# Designing a minibinder against a bacterial addiction module antidote protein

Target, the addiction module antidote protein: MDESRFRVFDAAEFLDSEEAIAAYVSDAMQDADPDRLLTALATVARARGMSRLAEATGLGRESLYKALRPGAKPRFDTILRIMKGLDIRLQATVMP

Starting binder: QLSILEKLYNEAKEIAEKYKDTLDPKELAKKIEEYFKKNKSLSPSQKFLAKRIAKYFLDFLEELKQ

Structure prediction before any mutation:
């Protein structure tokens, strides 16, 4: 196999379905660290296209960038709108 | 600061490089999947992502075969 054909890592290659996006966001939520969630959502937004997400959520692109920066404190309804725009939904599960 | 996706990708890439001369694409993808399946510390979400990565390597390598 030609090692020169292995591409540099690109998250967009793997965040191309709602199922993959849900798995990635779910993993980021395993910690109680909101910055991990913000970082994951920012990665997904860039991979799917910021303009596409802006249209789906009804938020401006700059509002999305600001909401998803490290250290941001977005309102929770903003997070719910972003997740809906990504076609994913939060679900609570019982811990054994 | 590597994301979980990049970490899993790099592990799969190392396996692909190791077996590139001895396994065909389907066997190589199976080797990648078995590697991740044996890792008991991966969460269900991480295992899903690992399977997506194994599929990427299968598709990429089969396309090169054409």
């Amino acid at each position: 196999m030609d090692e020169s054909r292995f591409r540099v890592f690109d998250a967009a290659e793997f965040l191309d379905s709602e199922e993959a996006i849900a798995a990635y966001v779910s993993d980021a939520m395993q910690d109680a660290d909101p910055d991990r969630l913000l970082t994951a959502l920012a990665t997904v937004a860039r991979a799917r296209g910021m303009s596409r997400l802006a249209e789906a959520t009804g938020l401006g692109r700059e509002s999305l960038y600001k909401a998803l920066r490290p250290g941001a404190k977005p309102r929770f309804d903003t997070i719910l709108r972003i997740m809906k725009g990504l076609d994913i939904r939060l679900q609570a599960t019982v811990m054994p | 600061q590597l994301s979980i996706l990049e970490k899993l990708y790099n592990e799969a890439k190392e396996i692909a490089e190791k077996y590139k001369d001895t396994l065909d694409p389907k066997e190589l993808a199976k080797k990648i999947e078995e590697y991740f399946k044996k890792n008991k510390s991966l969460s269900p979400s991480q295992k899903f992502l690992a399977k997506r990565i194994a599929k990427y390597f299968l598709d990429f390598l089969e396309e090169l075969k054409q």

All structures and binding outcomes here are predicted from modelled complexes, not measured.

## 1. What does I53V/Y56N do to the starting binder?

In binder helix 3, Ile53 rests on target Phe14, and Tyr56 on target Glu13 and Phe14. The candidate is predicted to bind more weakly, so the start remains the working design. Both new residues still touch Phe14, and Asn56 hydrogen-bonds to Glu13, but two smaller side chains may cover the ring less well.

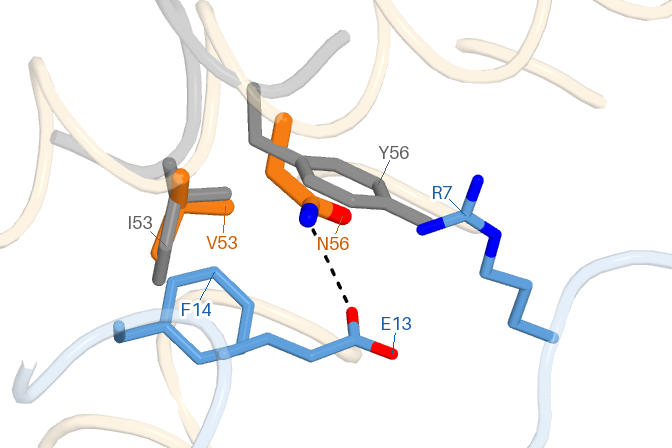
Y56N and I53V by target Arg7, Glu13 and Phe14, with old side chains gray, new ones orange and target residues blue. Each close-up shows one of several predicted models, with close polar atoms joined by dashes; a bond that most other predictions lack is treated as absent in the text.

## 2. How does L5F/L61Y fare?

Binder Leu5, in helix 1, nestles among target Phe9, Phe14, Leu15 and Tyr24, while binder Leu61 meets target Phe6. The calculation disfavors the pair. Tyr61 keeps Phe6, but Phe5 trades Leu15 for target Ala11, and contacts elsewhere lapse. The bulkier rings may fit less snugly.

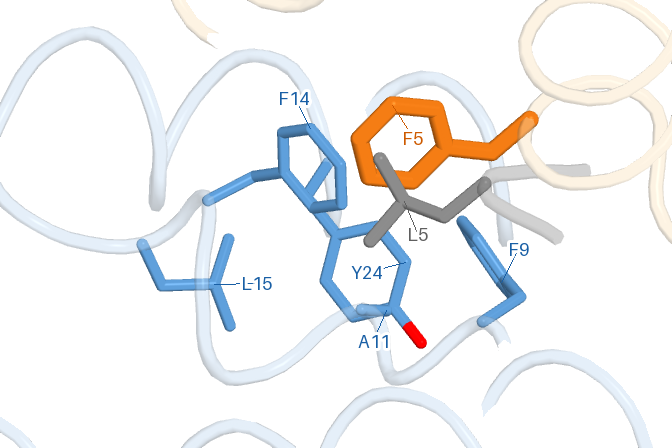
L5F among target Phe9, Ala11, Phe14, Leu15 and Tyr24.

## 3. What follows from E6I/L28F/Y56N?

Binder Glu6 lies against target Phe9, and Tyr56 against target Glu13 and Phe14. Leu28, in binder helix 2, has no lasting target contact. Predicted binding is far weaker. The model finds no reliable arrangement, so contacts cannot explain the loss.

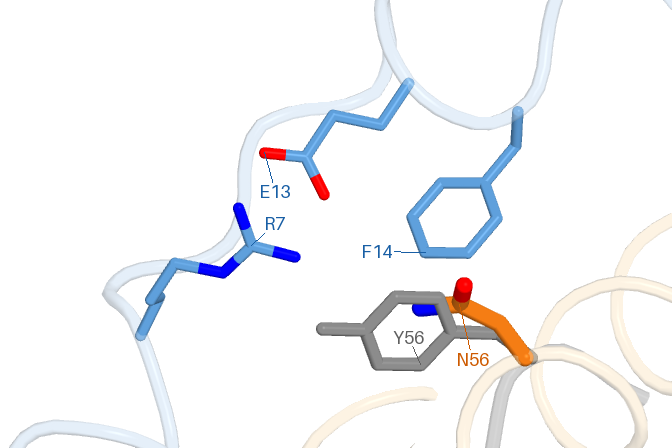
Y56N near target Arg7, Glu13 and Phe14.

## 4. How does the binder respond to L23I/R52Y?

Binder Leu23 is a loop residue off the interface. Binder Arg52 forms a salt bridge with target Asp16, hydrogen-bonds to the Glu13 backbone and leans on Phe14. This candidate is inferior by the score. Tyr52 touches target Phe14 and Ala20 and hydrogen-bonds to Asp16 and Ser17, which perhaps cannot make up for the lost charge pair.

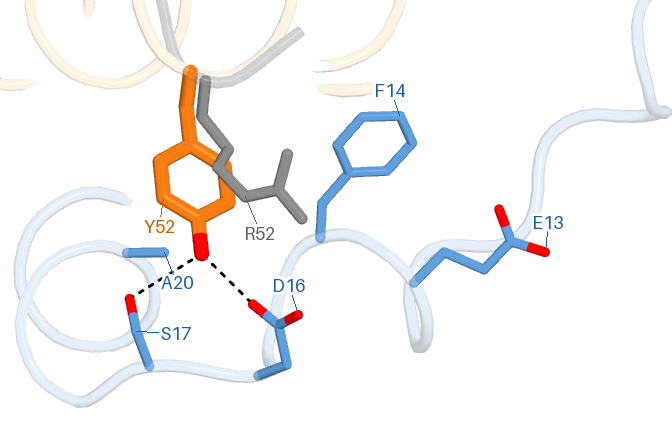
R52Y with target Glu13, Phe14, Asp16, Ser17 and Ala20.

## 5. What comes of L5A/Y9M/L28M/F60N?

Binder Leu5 fills the hydrophobic cluster, Tyr9 hydrogen-bonds to the target's Arg7 backbone and touches its Phe9 and Phe14, and Phe60 covers its Arg5 and Phe6. Binder Leu28 makes no steady contact. The calculation strongly disfavors the candidate, and no dependable complex emerges. Stripping away so much nonpolar surface is a plausible cause.

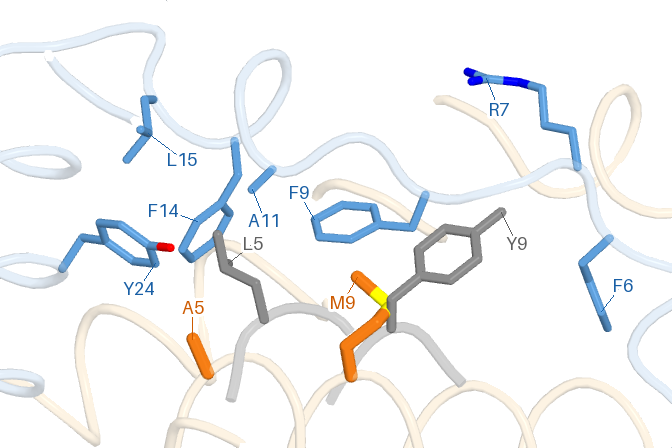
L5A and Y9M near target Arg7, Phe9, Phe14 and Tyr24.

## 6. Where does E17I/S45L/F48R/R52G lead?

Binder Glu17 touches target Phe6, Ser45 touches target Ala23 and Asp27, and Phe48 spans target Glu19, Ala20 and Ala23. Binder Arg52 pairs with target Asp16. The candidate is predicted to bind much more weakly. Ile17 keeps Phe6, Leu45 shifts to target Ser26 and Arg48 pairs with Glu19, but Gly52 only grazes target Phe14. Losing both the Asp16 bridge and the cover over the alanines probably outweighs the new pairing.

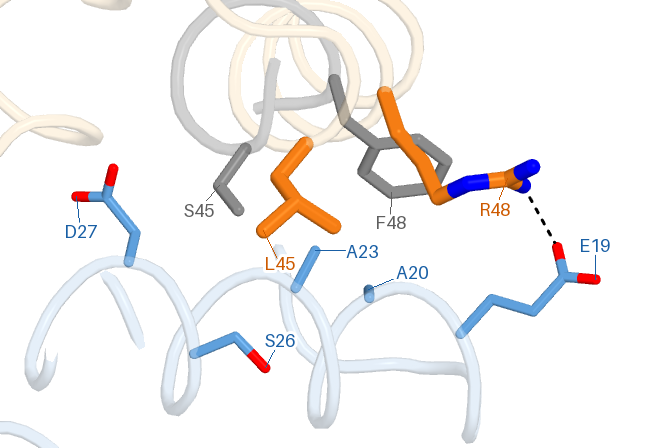
S45L and F48R along target Glu19, Ala20, Ala23, Ser26 and Asp27.

## 7. What is the effect of L49M/R52T/F60Y?

Binder Leu49 sits on target Ala23 and Tyr24, Arg52 bridges to target Asp16, and Phe60 lies on target Arg5 and Phe6. Predicted binding falls sharply. Met49 additionally reaches target Asp27 and Tyr60 hydrogen-bonds to the Arg5 backbone, yet short, neutral Thr52 loses Asp16 and hardly meets target Phe14. That loss is the likeliest reason.

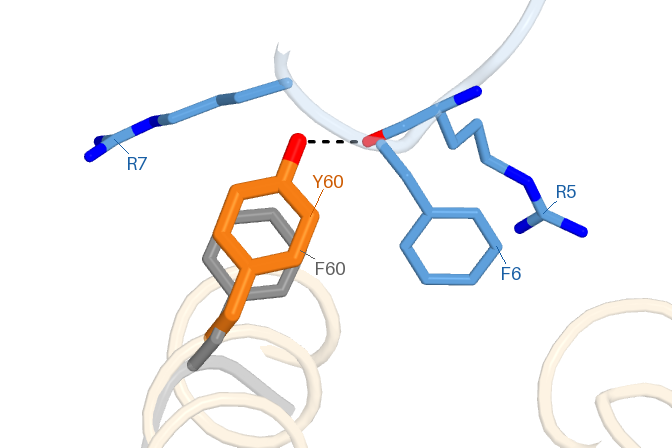
F60Y beside target Arg5, Phe6 and Arg7.

## 8. What happens with Y56N/F60Q?

Binder Tyr56 contacts target Glu13 and Phe14, and binder Phe60 contacts target Arg5 and Phe6. The candidate is predicted to bind more tightly and becomes the working design. Asn56 hydrogen-bonds to Glu13, while Gln60 keeps Phe6 and hydrogen-bonds to the target's Arg7 backbone. Binder Glu17 also gains a hydrogen bond to target Ser4. Amides seem to suit this polar edge, though Y56N appeared in weaker candidates too, so Gln60 or the combination may be what matters.

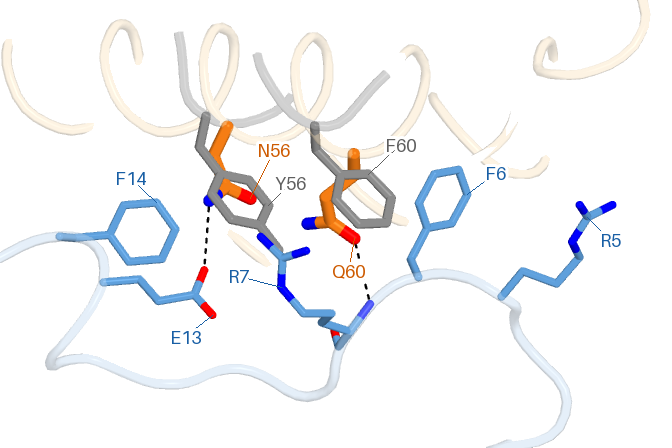
F60Q and Y56N with target Arg5, Phe6, Arg7, Glu13 and Phe14.

## 9. How does L5R/Y9F/Q60E compare?

Binder Leu5 occupies the hydrophobic cluster, while Tyr9 and Gln60 each hydrogen-bond to the target's Arg7 backbone. The candidate is far inferior by the score, with no trustworthy placement. Arginine would put charge among nonpolar groups, and neither phenylalanine nor glutamate is a suitable donor to the backbone, so any of the three could contribute.

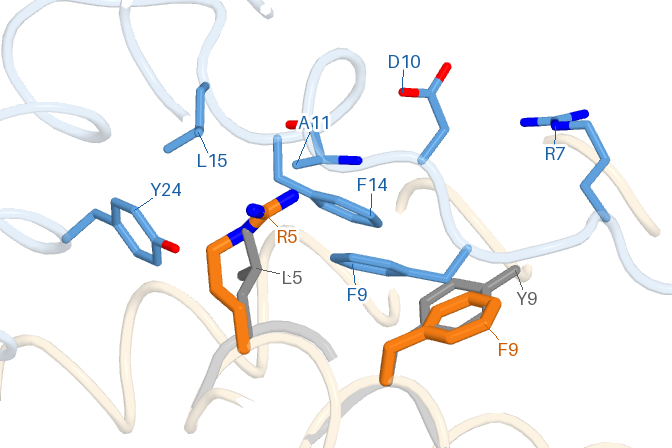
L5R and Y9F, laid onto the earlier design's pose, near target Arg7, Phe9, Phe14 and Tyr24.

## 10. What does S45N/R52K/I53V bring?

Binder Ser45 touches target Ala23, and Ile53 touches target Phe14. Binder Arg52 now engages target Asp16, Ala20 and the Phe14 backbone. The calculation favors this candidate, making it the working design. Asn45 and Val53 keep the same partners, and Lys52 retains the Asp16 salt bridge while lying on Phe14 and Ala20. Lysine apparently supplies the needed charge and reach, but such similar contacts do not explain the gain.

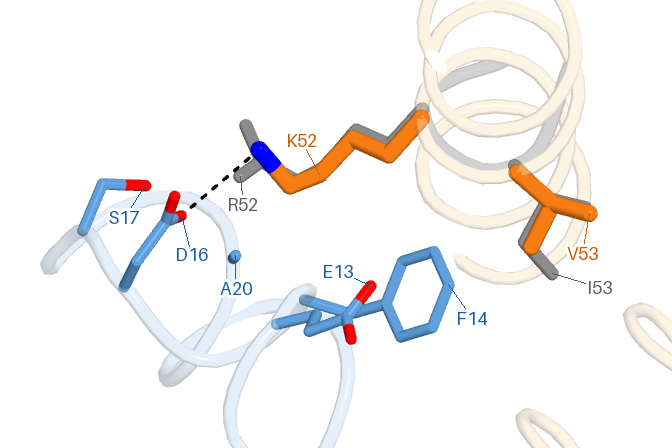
R52K and I53V near target Phe14, Asp16 and Ala20.

## 11. How does K13M/L23N/K37E/Q60E turn out?

Binder Lys13 and Gln60 both touch target Phe6, and Gln60 also bonds to the target's Arg7 backbone. Binder Leu23 and Lys37 lie outside the interface. Predicted binding is much weaker. Glu60 forms a salt bridge with Arg7, but it and Met13 leave Phe6, and binder Tyr9 loses its hydrogen bond. The charge pair seems a poor exchange for that network.

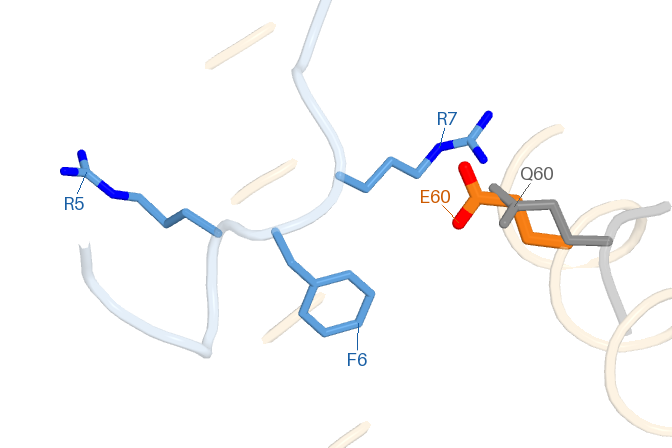
Q60E by target Arg5, Phe6 and Arg7.

## 12. What about I4S/E14A/K20I/Q60M?

Binder Ile4 rests on target Tyr24 and Asp27, and Gln60 on target Phe6 and Arg7. Binder Glu14 and Lys20 have no regular partners. Predicted binding is about the same, and the working design stands. Ser4 hydrogen-bonds to Asp27, Ile20 reaches target Arg5 and Phe6, and Met60 keeps its packing without the backbone bond. Gains and losses may cancel.

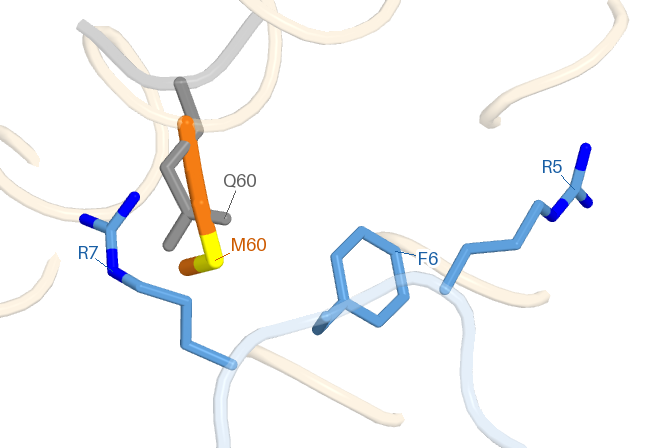
Q60M alongside target Arg5, Phe6 and Arg7.

## 13. What results from E6D/F57A/Q60E?

Binder Glu6 meets target Phe9, while Phe57 and Gln60 flank target Phe6, with Gln60 bonded to the Arg7 backbone. The candidate is heavily disfavored by the calculation. Asp6 keeps Phe9 and Glu60 pairs with Arg7, but Ala57 scarcely reaches Phe6, and binder Tyr9 again loses its hydrogen bond. A gap beside Phe6 and weaker backbone anchoring could both be responsible.

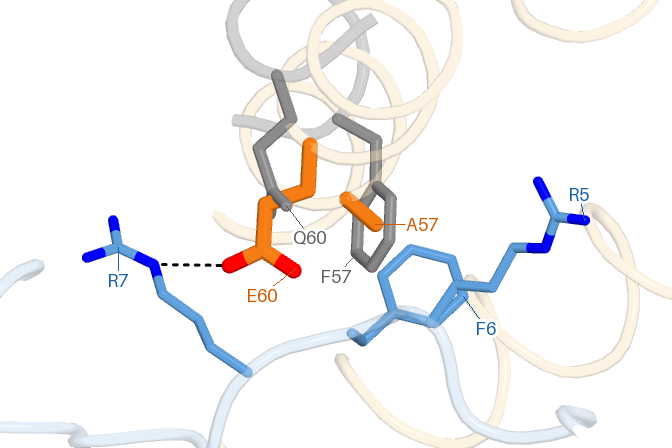
Q60E and F57A around target Arg5, Phe6 and Arg7.

## 14. How does Q1S/K20V/P44S/L61I perform?

Of these binder residues, only Leu61 steadily touches the target, at Phe6. Gln1 is at the chain's tip, Lys20 in a loop and Pro44 in helix 3. The candidate is superior by the score and takes over as the working design. Val20 joins Ile61 on Phe6, and binder Asp21 gains a salt bridge with target Arg5. Enclosing the ring may help, though Ile20 made similar contacts in a candidate with no net gain.

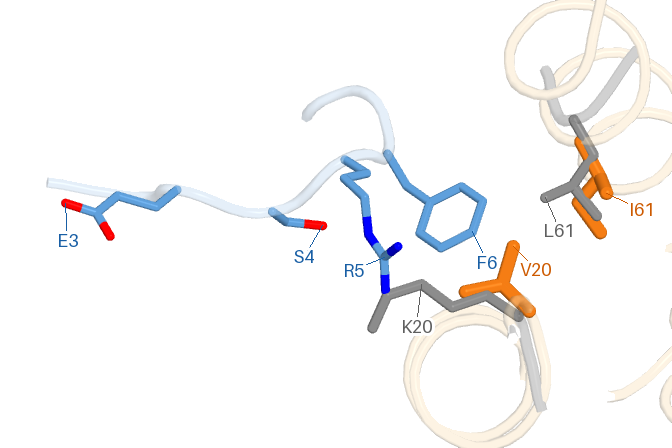
K20V and L61I near target Glu3, Ser4, Arg5 and Phe6.

## 15. What does E6V/Y9L/V53M/Q60E yield?

Binder Glu6 and Tyr9 touch target Phe9, Val53 touches target Phe14, and Tyr9 and Gln60 hold the target's Arg7 backbone. The candidate is predicted to bind far more weakly, and its position on the target is uncertain. Removing both backbone hydrogen bonds may be the cause.

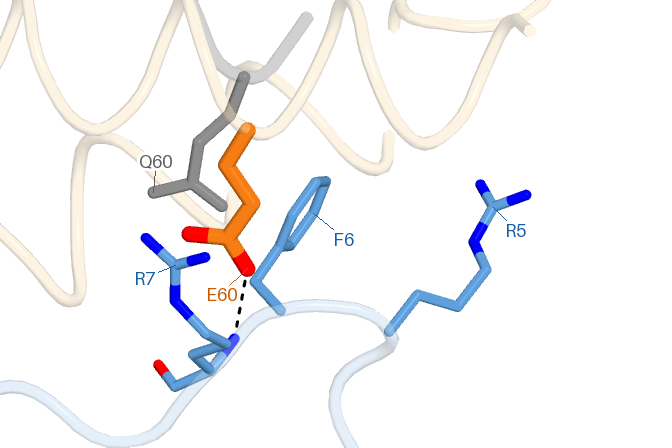
Q60E near target Arg5, Phe6 and Arg7.

## 16. What follows from L5R/Y9L/K13M/E63Q?

Binder Leu5 and Tyr9 cover target Phe9 and Phe14. In the working design, Lys13 and Glu63 form salt bridges with target Asp2 and Arg7, respectively. Predicted binding drops steeply, and the model settles on no convincing complex. Disturbing the hydrophobic cluster while removing both bridges probably leaves too little to hold the binder.

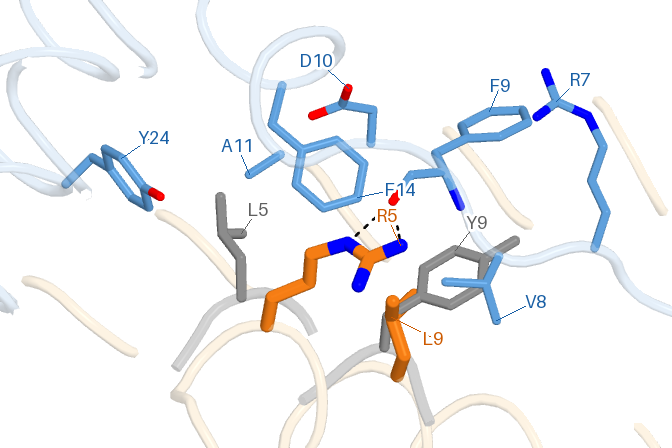
L5R and Y9L near target Arg7, Phe9, Phe14 and Tyr24.

## 17. How does K7I/K47L compare with the working design?

Neither binder lysine, in helices 1 and 3, has a steady target contact. The score is essentially unchanged, and the changes are not kept. Ile7 and Leu47 also stay clear of the target, which likely explains the indifference.

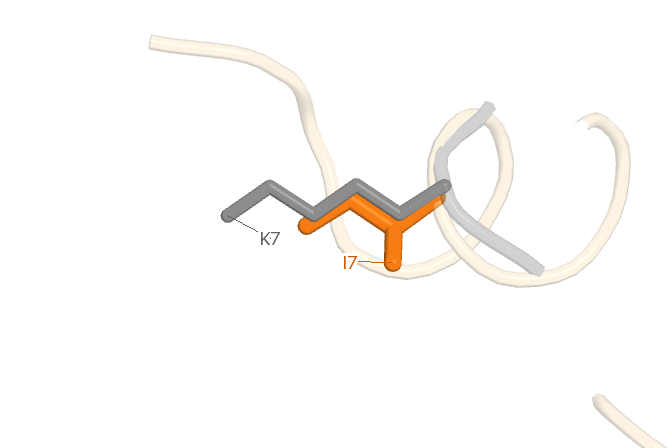
K7I, with no target residue close enough to be drawn.

## What the target asks of a binder

The best design is candidate 14, which also carries the changes from candidates 8 and 10. It is predicted to bind far more tightly than the start, with a confidently modelled interface.

Final binder: SLSILEKLYNEAKEIAEKYVDTLDPKELAKKIEEYFKKNKSLSSNQKFLAKKVAKNFLDQIEELKQ

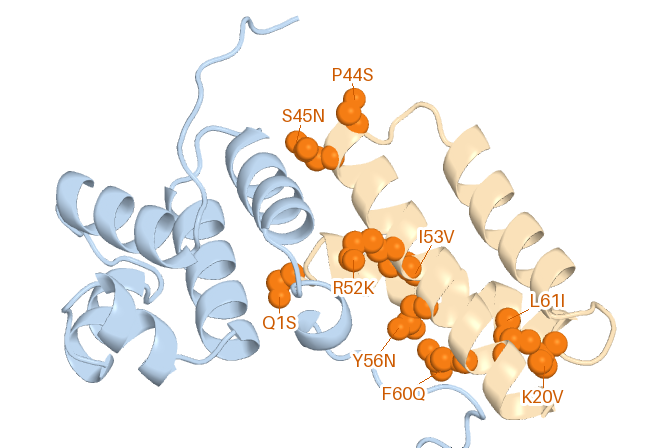
The final complex, with the target pale blue, the binder pale orange and side chains that differ from the start as orange spheres.

Every candidate combines changes, so lessons about single positions are inferences. The predictions favor covering two hydrophobic regions of the target. Around its Phe9, Phe14, Leu15 and Tyr24, they favor the binder's aliphatic Leu5, aromatic Tyr9 and compact Val53, with Phe48 and Leu49 along the adjoining helix. Around target Phe6, they favor the binder's Phe57 ring, supported by nonpolar Val20 and Ile61.

At the edges, the predictions favor a long, positive side chain at binder position 52 facing target Asp16, an amide at 56 facing target Glu13, and hydrogen bonds from Tyr9 and Gln60 to the target's Arg7 backbone. Methionine at 60 appears tolerable.

They disfavor candidates that replace binder Leu5 or Tyr9, remove the charge at 52, shrink Phe57 to alanine or put glutamate at 60. A new salt bridge does not rescue the candidates that give up existing packing and hydrogen bonds.